The target is a bacterial antitoxin of the HicB family, part of a type II toxin-antitoxin system.

Target sequence: MMGLFFTIETEEEADGRWIAEVMEIPGALVYGSTSEDAVAKVQALALRVVAERLECGEESPELISVSFKAA

The binder is an antibody Fv, and its starting sequences are: VH: EVQLVQSGAEVKKPGESLKISCKGSGYNFITSNIGWVRQMPGKGLEWMGIIFPFDSETRYSPSFQGQVTISADKSITTAYLQWSSLKASDTAMYYCARMPLVGNLGAFDLWGQGTLVTVSS VL: DIVMTQTPLSSPVTLGQPASISCRSSQSLLYFQGKQLLSWLQQRPGQPPRLLIYEASKRFSGVPDRFSGSGAGTDFTLKISRVEAEDVGVYYCMQSVQLPITFGGGTKVEIK

In silico complex, binder last:
Amino acid sequence: MMGLFFTIETEEEADGRWIAEVMEIPGALVYGSTSEDAVAKVQALALRVVAERLECGEESPELISVSFKAA
Amino acid sequence: EVQLVQSGAEVKKPGESLKISCKGSGYNFITSNIGWVRQMPGKGLEWMGIIFPFDSETRYSPSFQGQVTISADKSITTAYLQWSSLKASDTAMYYCARMPLVGNLGAFDLWGQGTLVTVSS
Amino acid sequence: DIVMTQTPLSSPVTLGQPASISCRSSQSLLYFQGKQLLSWLQQRPGQPPRLLIYEASKRFSGVPDRFSGSGAGTDFTLKISRVEAEDVGVYYCMQSVQLPITFGGGTKVEIK
């Protein structure tokens, strides 16, 4: 069974915005007004990256699942 | 072909505004981040900041926070660096550079040709 | 902020001889899953920088195998096994573990 597992870390910035990052993809970082908003957005970004990897042959074509967990 | 093409050299006077551009082509703009790097004449590289085109958010080096504005227009795959009031000390070469998410490099794998900005009275 | 310190500042080298450049960071560059987020860039005279090495030791596509990177944590090395005329330029290390991204001060490699 081919699966990807992503770890999401969040942090509140001094200006009140929330950052969410997918740790397995350096630079996959998104801001949101709440931690939940930031998490939802960074999940969307990670899924776009996985889709592009599949299209360009950088990911196994047998990939079945993508999972996210909080750090 | 995959490239970053920057706008041409600028000669300006102190106090003038300026917006320079960096157009990306041949790759998916929103799954890469764009950084701006300054190189003063005869000096090393200084990271100015980075834009995340996915959500259009920016992060600045503390040295450049409030000094410049970084932005992007996703519809034309272009990032910008702008000054509201140039100083002579802004004379430098400015590079844009791509940090791709798909390749997972954690590095700037593609650099623009540079835009020379000269500010003199 | 992570301070990146390069030595030497200048490395004059006889053609065909090795060159070695050191980069030391003020904090560990170890990132998630064991990745060392340290890059080496080359800037030839009059040209933009280009990527040579990423993740401390991985050669970027199209980079000759005479370039190698090594190191972990806070101490990293770029080696050129046999310097060629085209290798003249300034070399920078760069960390991308955390923002702000920071560069070393550069090492000028030149032919003596």

The site spans a target helix from K41 to R53, a loop from M23 to A28, and strands carrying E13, R17 and L29 to Y31. Binder residues are marked VH or VL, and numbering runs sequentially along each chain rather than by an antibody scheme. At the start, all three VH CDRs and the first VL CDR touch the target. Every structure and binding effect described here is computed, not measured. Each step modifies the working design, the best so far, and is compared with it.

With VH N33S, the binder is predicted to hold the target far less firmly. This CDR-H1 asparagine hydrogen-bonds to the backbone of target G27, whereas serine makes no steady contact, probably because it is too short. The backbone bond from VH V102 to target R53 also goes. Asparagine stays.

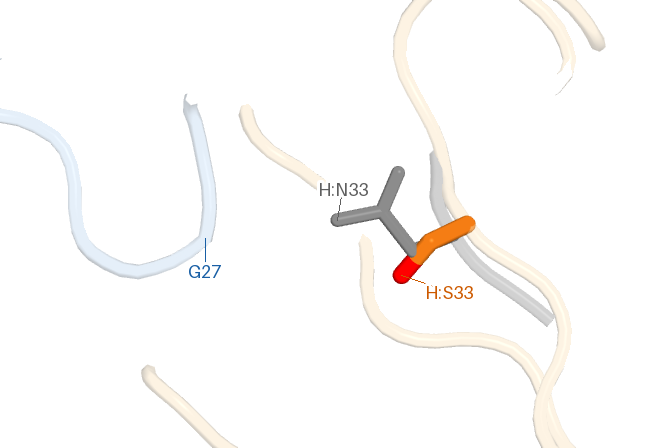
VH N33S beside target G27, with the old side chain gray, the new one orange and the target blue. Only one of the repeated predictions is pictured each time, with dashes for its possible hydrogen bonds; only those that persist from model to model count as bonds in the text.

In the VH N104G/VL F32S variant, the modelled interaction is about the same, and the pair is not kept. Glycine in CDR-H3 gives up a hydrogen bond to the target E24 backbone. Serine in CDR-L1 still touches target M23 but loses the ring's contacts with T7 and E24. VL Q33 now rests against target E24, which may compensate.

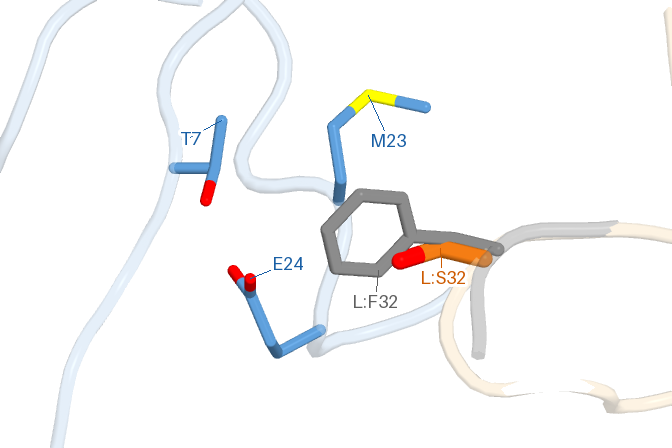
VL F32S with target T7, M23 and E24.

For VH F54W/N104I, computed binding is essentially unaltered. Tryptophan in CDR-H2 keeps the packing on target A44, L45 and R48 and bonds to the K41 backbone, but leaves V30. Isoleucine loses the bond to target E24. Gains and losses elsewhere may also offset each other, and neither change is adopted.

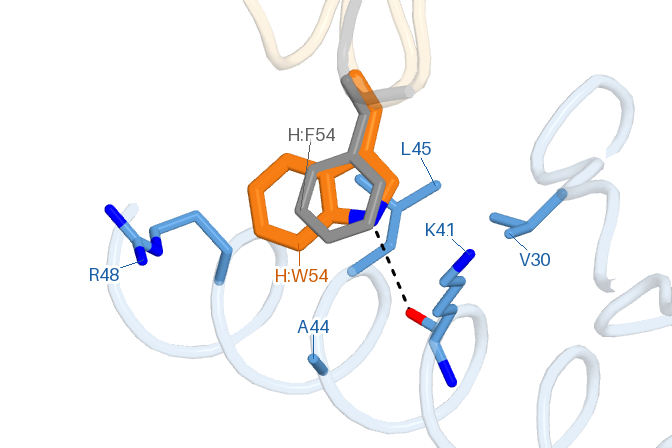
VH F54W among target V30, K41, A44, L45 and R48.

VL L99Y raises the predicted affinity and joins the working design. The CDR-L3 leucine has no steady contact, and tyrosine only grazes target L29. Meanwhile VH F52 gains packing on target Y31, and VL Y31 loses a hydrogen bond to target E21. The larger ring may help by settling its neighbours, though the contacts do not establish this.

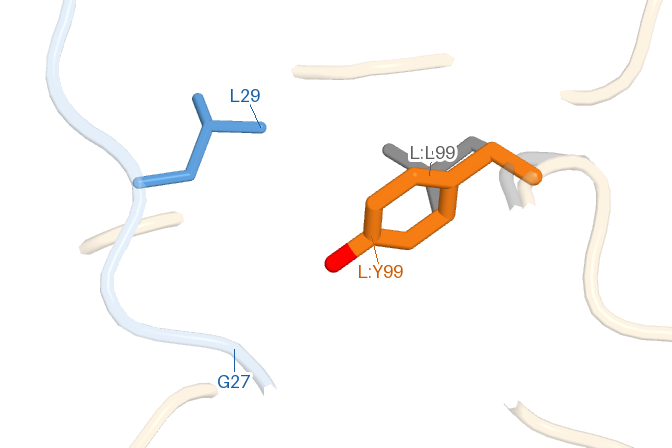
VL L99Y near target G27 and L29.

VH L101D/VL Y31F is a large predicted setback and is discarded. The variant cannot be placed reliably on the target, so only the old contacts offer clues. VH L101 sits among target I25, G27, A28, L45 and V49, a nonpolar patch where burying a charge should be costly. That seems a likelier cause than removing the VL Y31 hydroxyl, but this step cannot separate them.

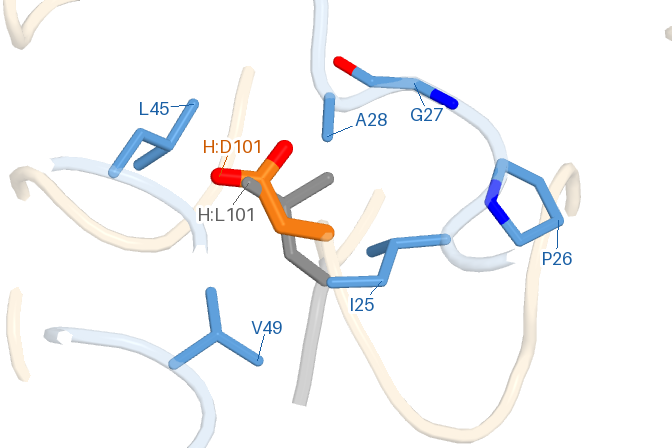
VH L101D, laid onto the earlier design's pose, with target I25, P26, G27, A28, L45 and V49.

Against the working design, VH R59F is predicted to bind more weakly. The CDR-H2 arginine forms a salt bridge with target E13, while phenylalanine merely brushes target Y31. Losing the charge pair apparently outweighs new contacts from VL Y31 to target E21 and from VL Y99 to target L29. Arginine stays.

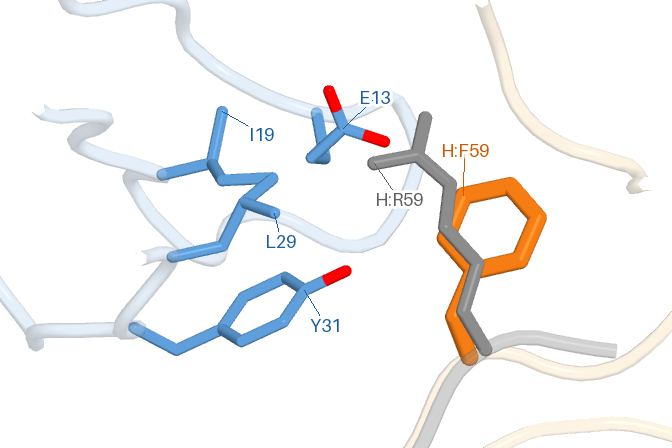
VH R59F with target E13, I19, L29 and Y31.

With VH F54Y, the binder is expected to hold the target about as firmly. Tyrosine still lies against target V30, K41, L45 and R48, missing only A44. The ring seems to do the work, with no evident benefit from the hydroxyl, and phenylalanine is retained.

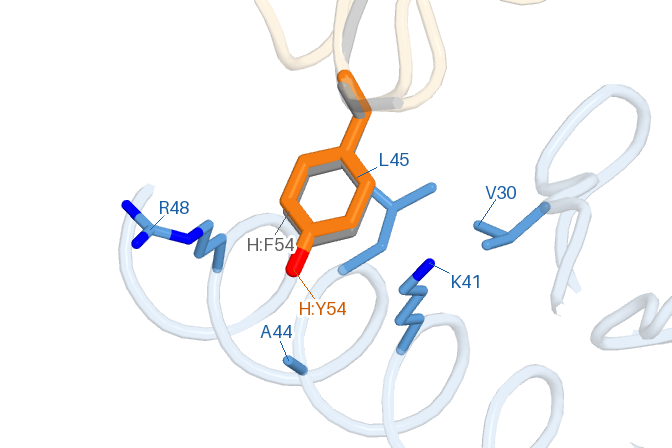
VH F54Y among target V30, K41, A44, L45 and R48.

In the VH F54E variant, the modelled interaction is weakened, so the change is dropped. Glutamate keeps contact with target V30 and forms a salt bridge with R48, but gives up the ring's packing along the helix. VH I30 also leaves target R48, and VH V102 loses its bond to target R53. One charge pair appears a poor substitute for broad nonpolar contact.

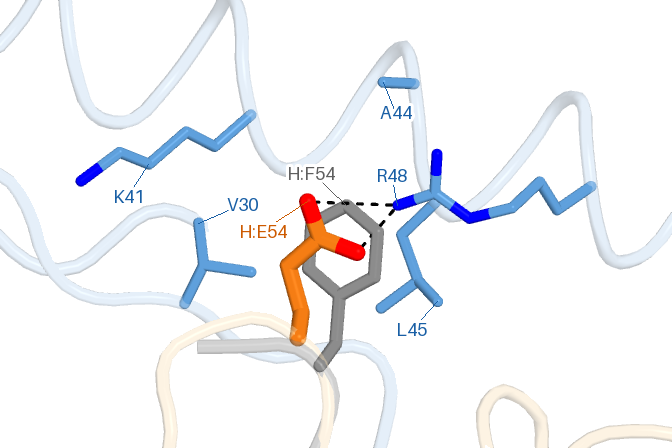
VH F54E among target V30, K41, A44, L45 and R48.

For VH R59N/N104I, computed binding is weaker, and the pair is set aside. VH N59 bonds to target Y31 in place of the salt bridge to E13. Isoleucine loses the bonds that VH N104 makes in the working design to target E24 and R53. The missing salt bridge is a plausible cause, given the VH R59F result, although either change could contribute.

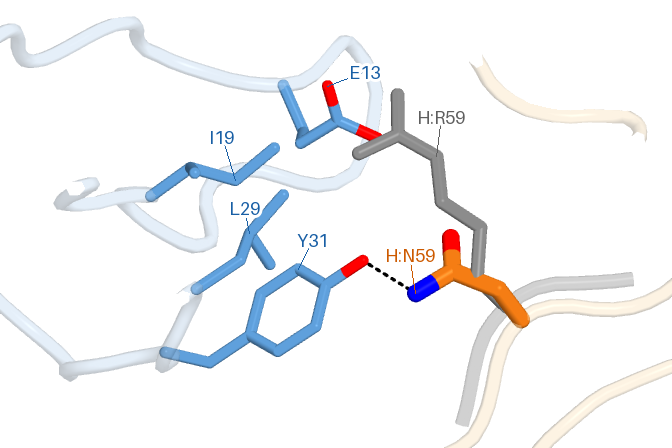
VH R59N with target E13, I19, L29 and Y31.

VH V102I/VL Y31F leaves the predicted affinity roughly level and is not adopted. Isoleucine in CDR-H3 adds target V49 to its packing on E52 and R53, but loses the backbone bond to R53. VL F31 stays against target M23 and P26 without tyrosine's hydrogen bond. This tolerance points to VH L101D as the main trouble in the earlier pairing.

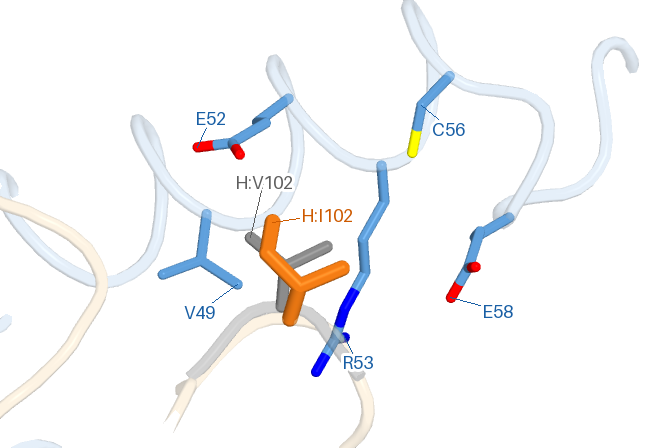
VH V102I with target V49, E52, R53, C56 and E58.

VH N33Q is a predicted setback and is not kept. Glutamine preserves the hydrogen bond to the target G27 backbone, yet VH F52 shifts from target L29 and Y31 to L45, and VH T31 leaves target R48. The extra methylene may allow the same bond only by disturbing the surrounding fit.

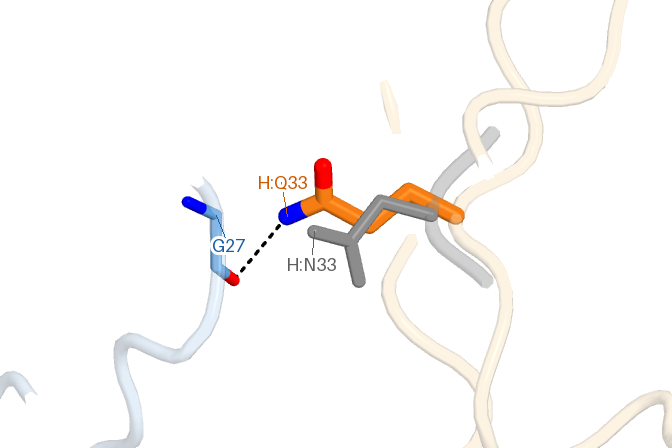
VH N33Q beside target G27.

Compared with the working design, VH F54N/D55S has weaker predicted binding and is dropped. Asparagine touches target L45 and bonds to R48, covering less than the ring does. Serine loses the aspartate's packing on target V30 and its bond to the Y31 backbone. The salt bridge from VH R59 to target E13 also disappears, so the cost may be spread across CDR-H2.

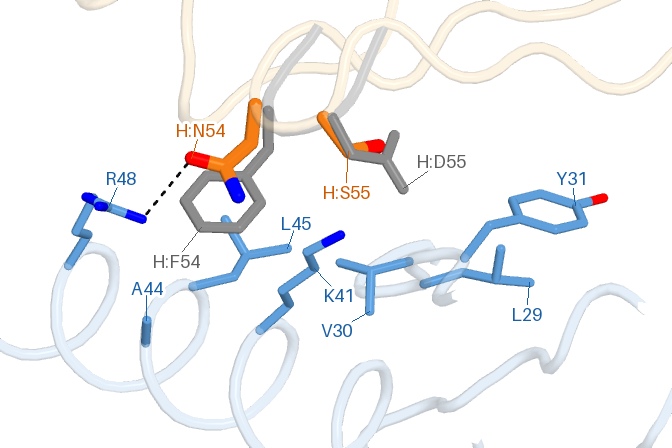
VH F54N/D55S with target L29, V30, Y31, K41, A44, L45 and R48.

With VH R59F/V102H, the binder is predicted to hold on about as firmly, and the working design stands. The salt bridge to target E13 is lost again. Histidine, however, extends the valine's packing to target V49 and E58 and hydrogen-bonds to the acidic E52 and E58. Since VH R59F alone is unfavorable, histidine probably makes up the difference.

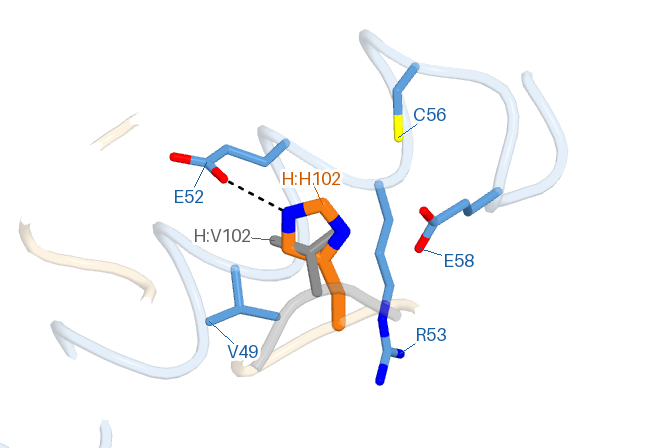
VH V102H with target V49, E52, R53, C56 and E58.

In the VH N33M/VL F32V variant, the modelled interaction is greatly weakened, and both changes are discarded. Methionine touches target G27 but cannot replace the amide's hydrogen bond. Valine keeps target M23 while losing T7 and E24. Serine at VL 32 sheds the same contacts in a neutral pair, so suspicion falls mainly on the methionine.

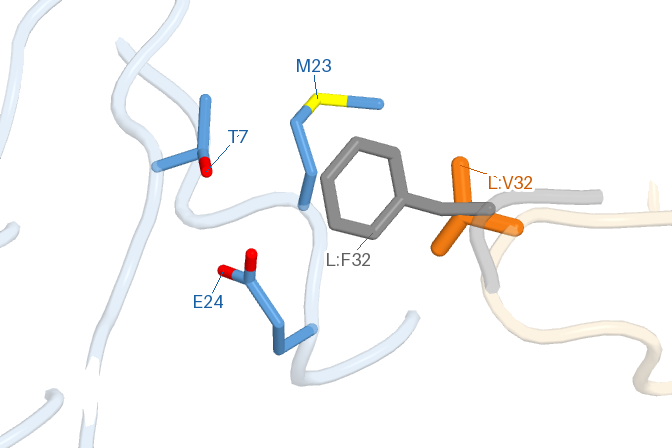
VL F32V with target T7, M23 and E24.

For VH T31N, computed binding is about the same. Both residues at this CDR-H1 position touch target V49 and hydrogen-bond to E52, and asparagine trades packing on target R48 for a bond to its backbone. Either small polar side chain seems to suit this stretch of helix. Threonine remains.

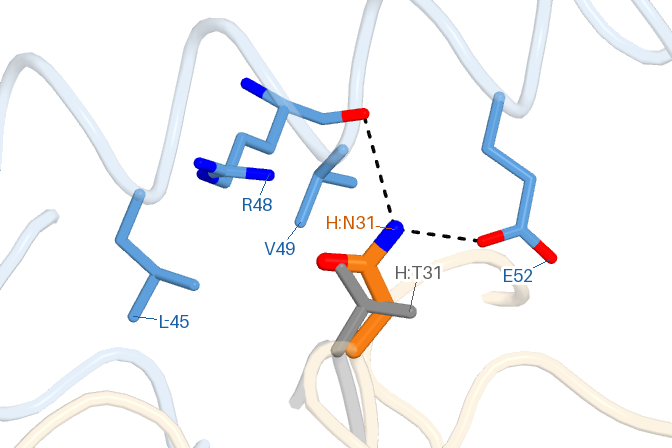
VH T31N with target L45, R48, V49 and E52.

VH E57G/G103N raises the predicted affinity, and both changes are carried forward. Glycine in CDR-H2 surrenders a salt bridge to target R17 and most of the contact with target Y31. In CDR-H3, a glycine that skims target E58 becomes an asparagine with no steady partner. The contacts do not explain the gain, though altered loop flexibility is one possibility.

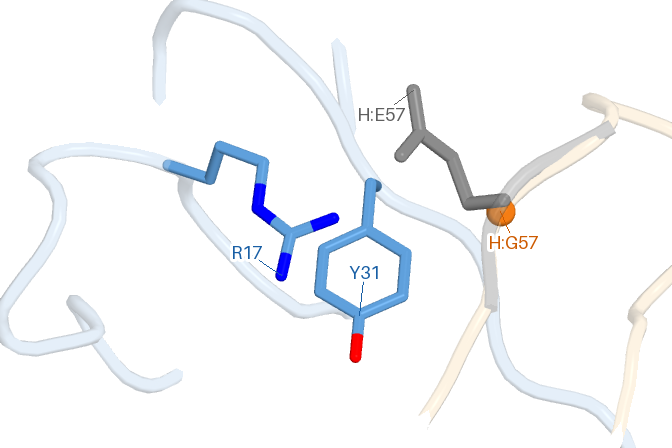
VH E57G with target R17 and Y31.

VH N103S/N104S is a predicted improvement and becomes the working design. VH 103 has no steady contact before or after. At VH 104, serine keeps the hydrogen bond to target R53 and drops the packing on target P26. Smaller polar residues may let CDR-H3 sit more comfortably, but no new contact accounts for the result, and neither change can be credited alone.

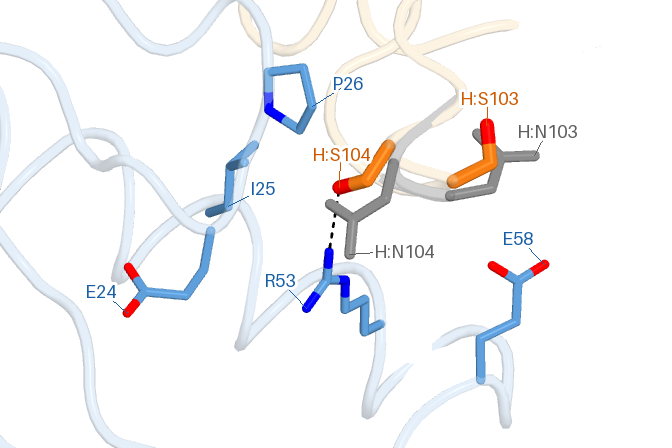
VH N103S/N104S near target E24, I25, P26, R53 and E58.

Set against the working design, VH N33I/VL F32R is far weaker in predicted binding and is rejected. Isoleucine touches target G27 without bonding to it. Arginine keeps target M23 and exchanges packing on T7 and E24 for a salt bridge to E9, while VL Q33 picks up target E24. The lost bond to the target backbone is the likelier cause, in line with the serine and methionine variants at VH 33.

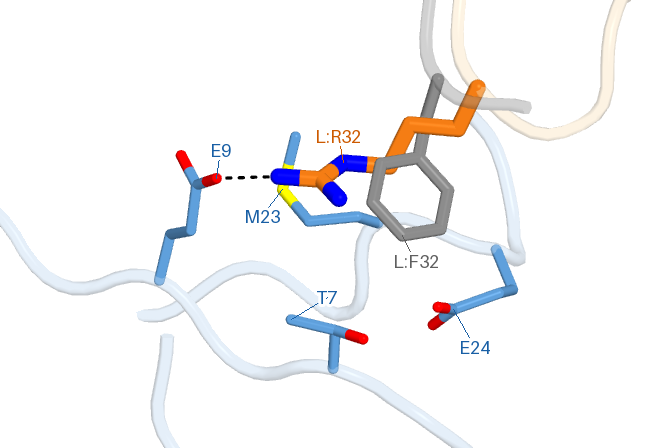
VL F32R with target T7, E9, M23 and E24.

The best design in the series differs from the start by VH E57G/G103S/N104S and VL L99Y. It is predicted to bind far better than the starting design, and its interface is modelled with confidence.

Final sequences: VH: EVQLVQSGAEVKKPGESLKISCKGSGYNFITSNIGWVRQMPGKGLEWMGIIFPFDSGTRYSPSFQGQVTISADKSITTAYLQWSSLKASDTAMYYCARMPLVSSLGAFDLWGQGTLVTVSS VL: DIVMTQTPLSSPVTLGQPASISCRSSQSLLYFQGKQLLSWLQQRPGQPPRLLIYEASKRFSGVPDRFSGSGAGTDFTLKISRVEAEDVGVYYCMQSVQYPITFGGGTKVEIK

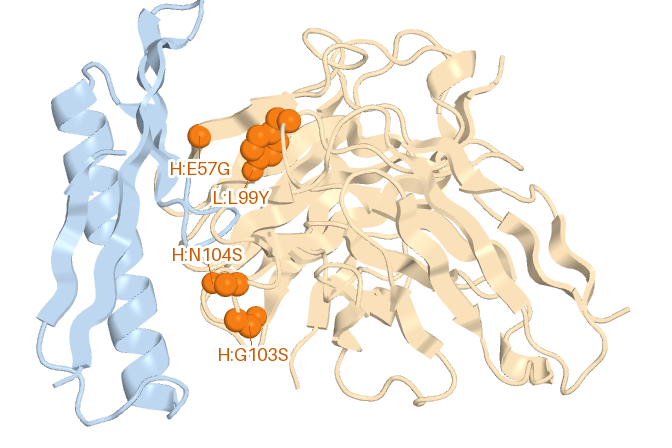
The whole final complex, with the target pale blue, the binder pale orange and the side chains that differ from the start as orange spheres.

For this target, the predictions favor nonpolar packing supported by well-placed polar contacts. VH L101 fills the patch between the target's loop and helix, and VH 54 prefers an aromatic ring against that helix, with phenylalanine and tyrosine comparable and tryptophan tolerated in a pair. Asparagine at VH 33 appears to offer both the chemistry and the length to bond to the target G27 backbone. Arginine is favored at VH 59, opposite target E13, and VH D55 is worth keeping, although it is never changed alone.

There is more latitude at VH 31 and 102 and at VL 31 and 32. The predictions also favor tyrosine at VL 99 and the combination of glycine at VH 57 with serines at VH 103 and 104, despite their sparse direct contacts. They argue against a negative charge at VH 101, an acidic or small polar residue at VH 54, a shorter, longer or nonpolar residue at VH 33, and giving up the salt bridge to target E13 without compensation.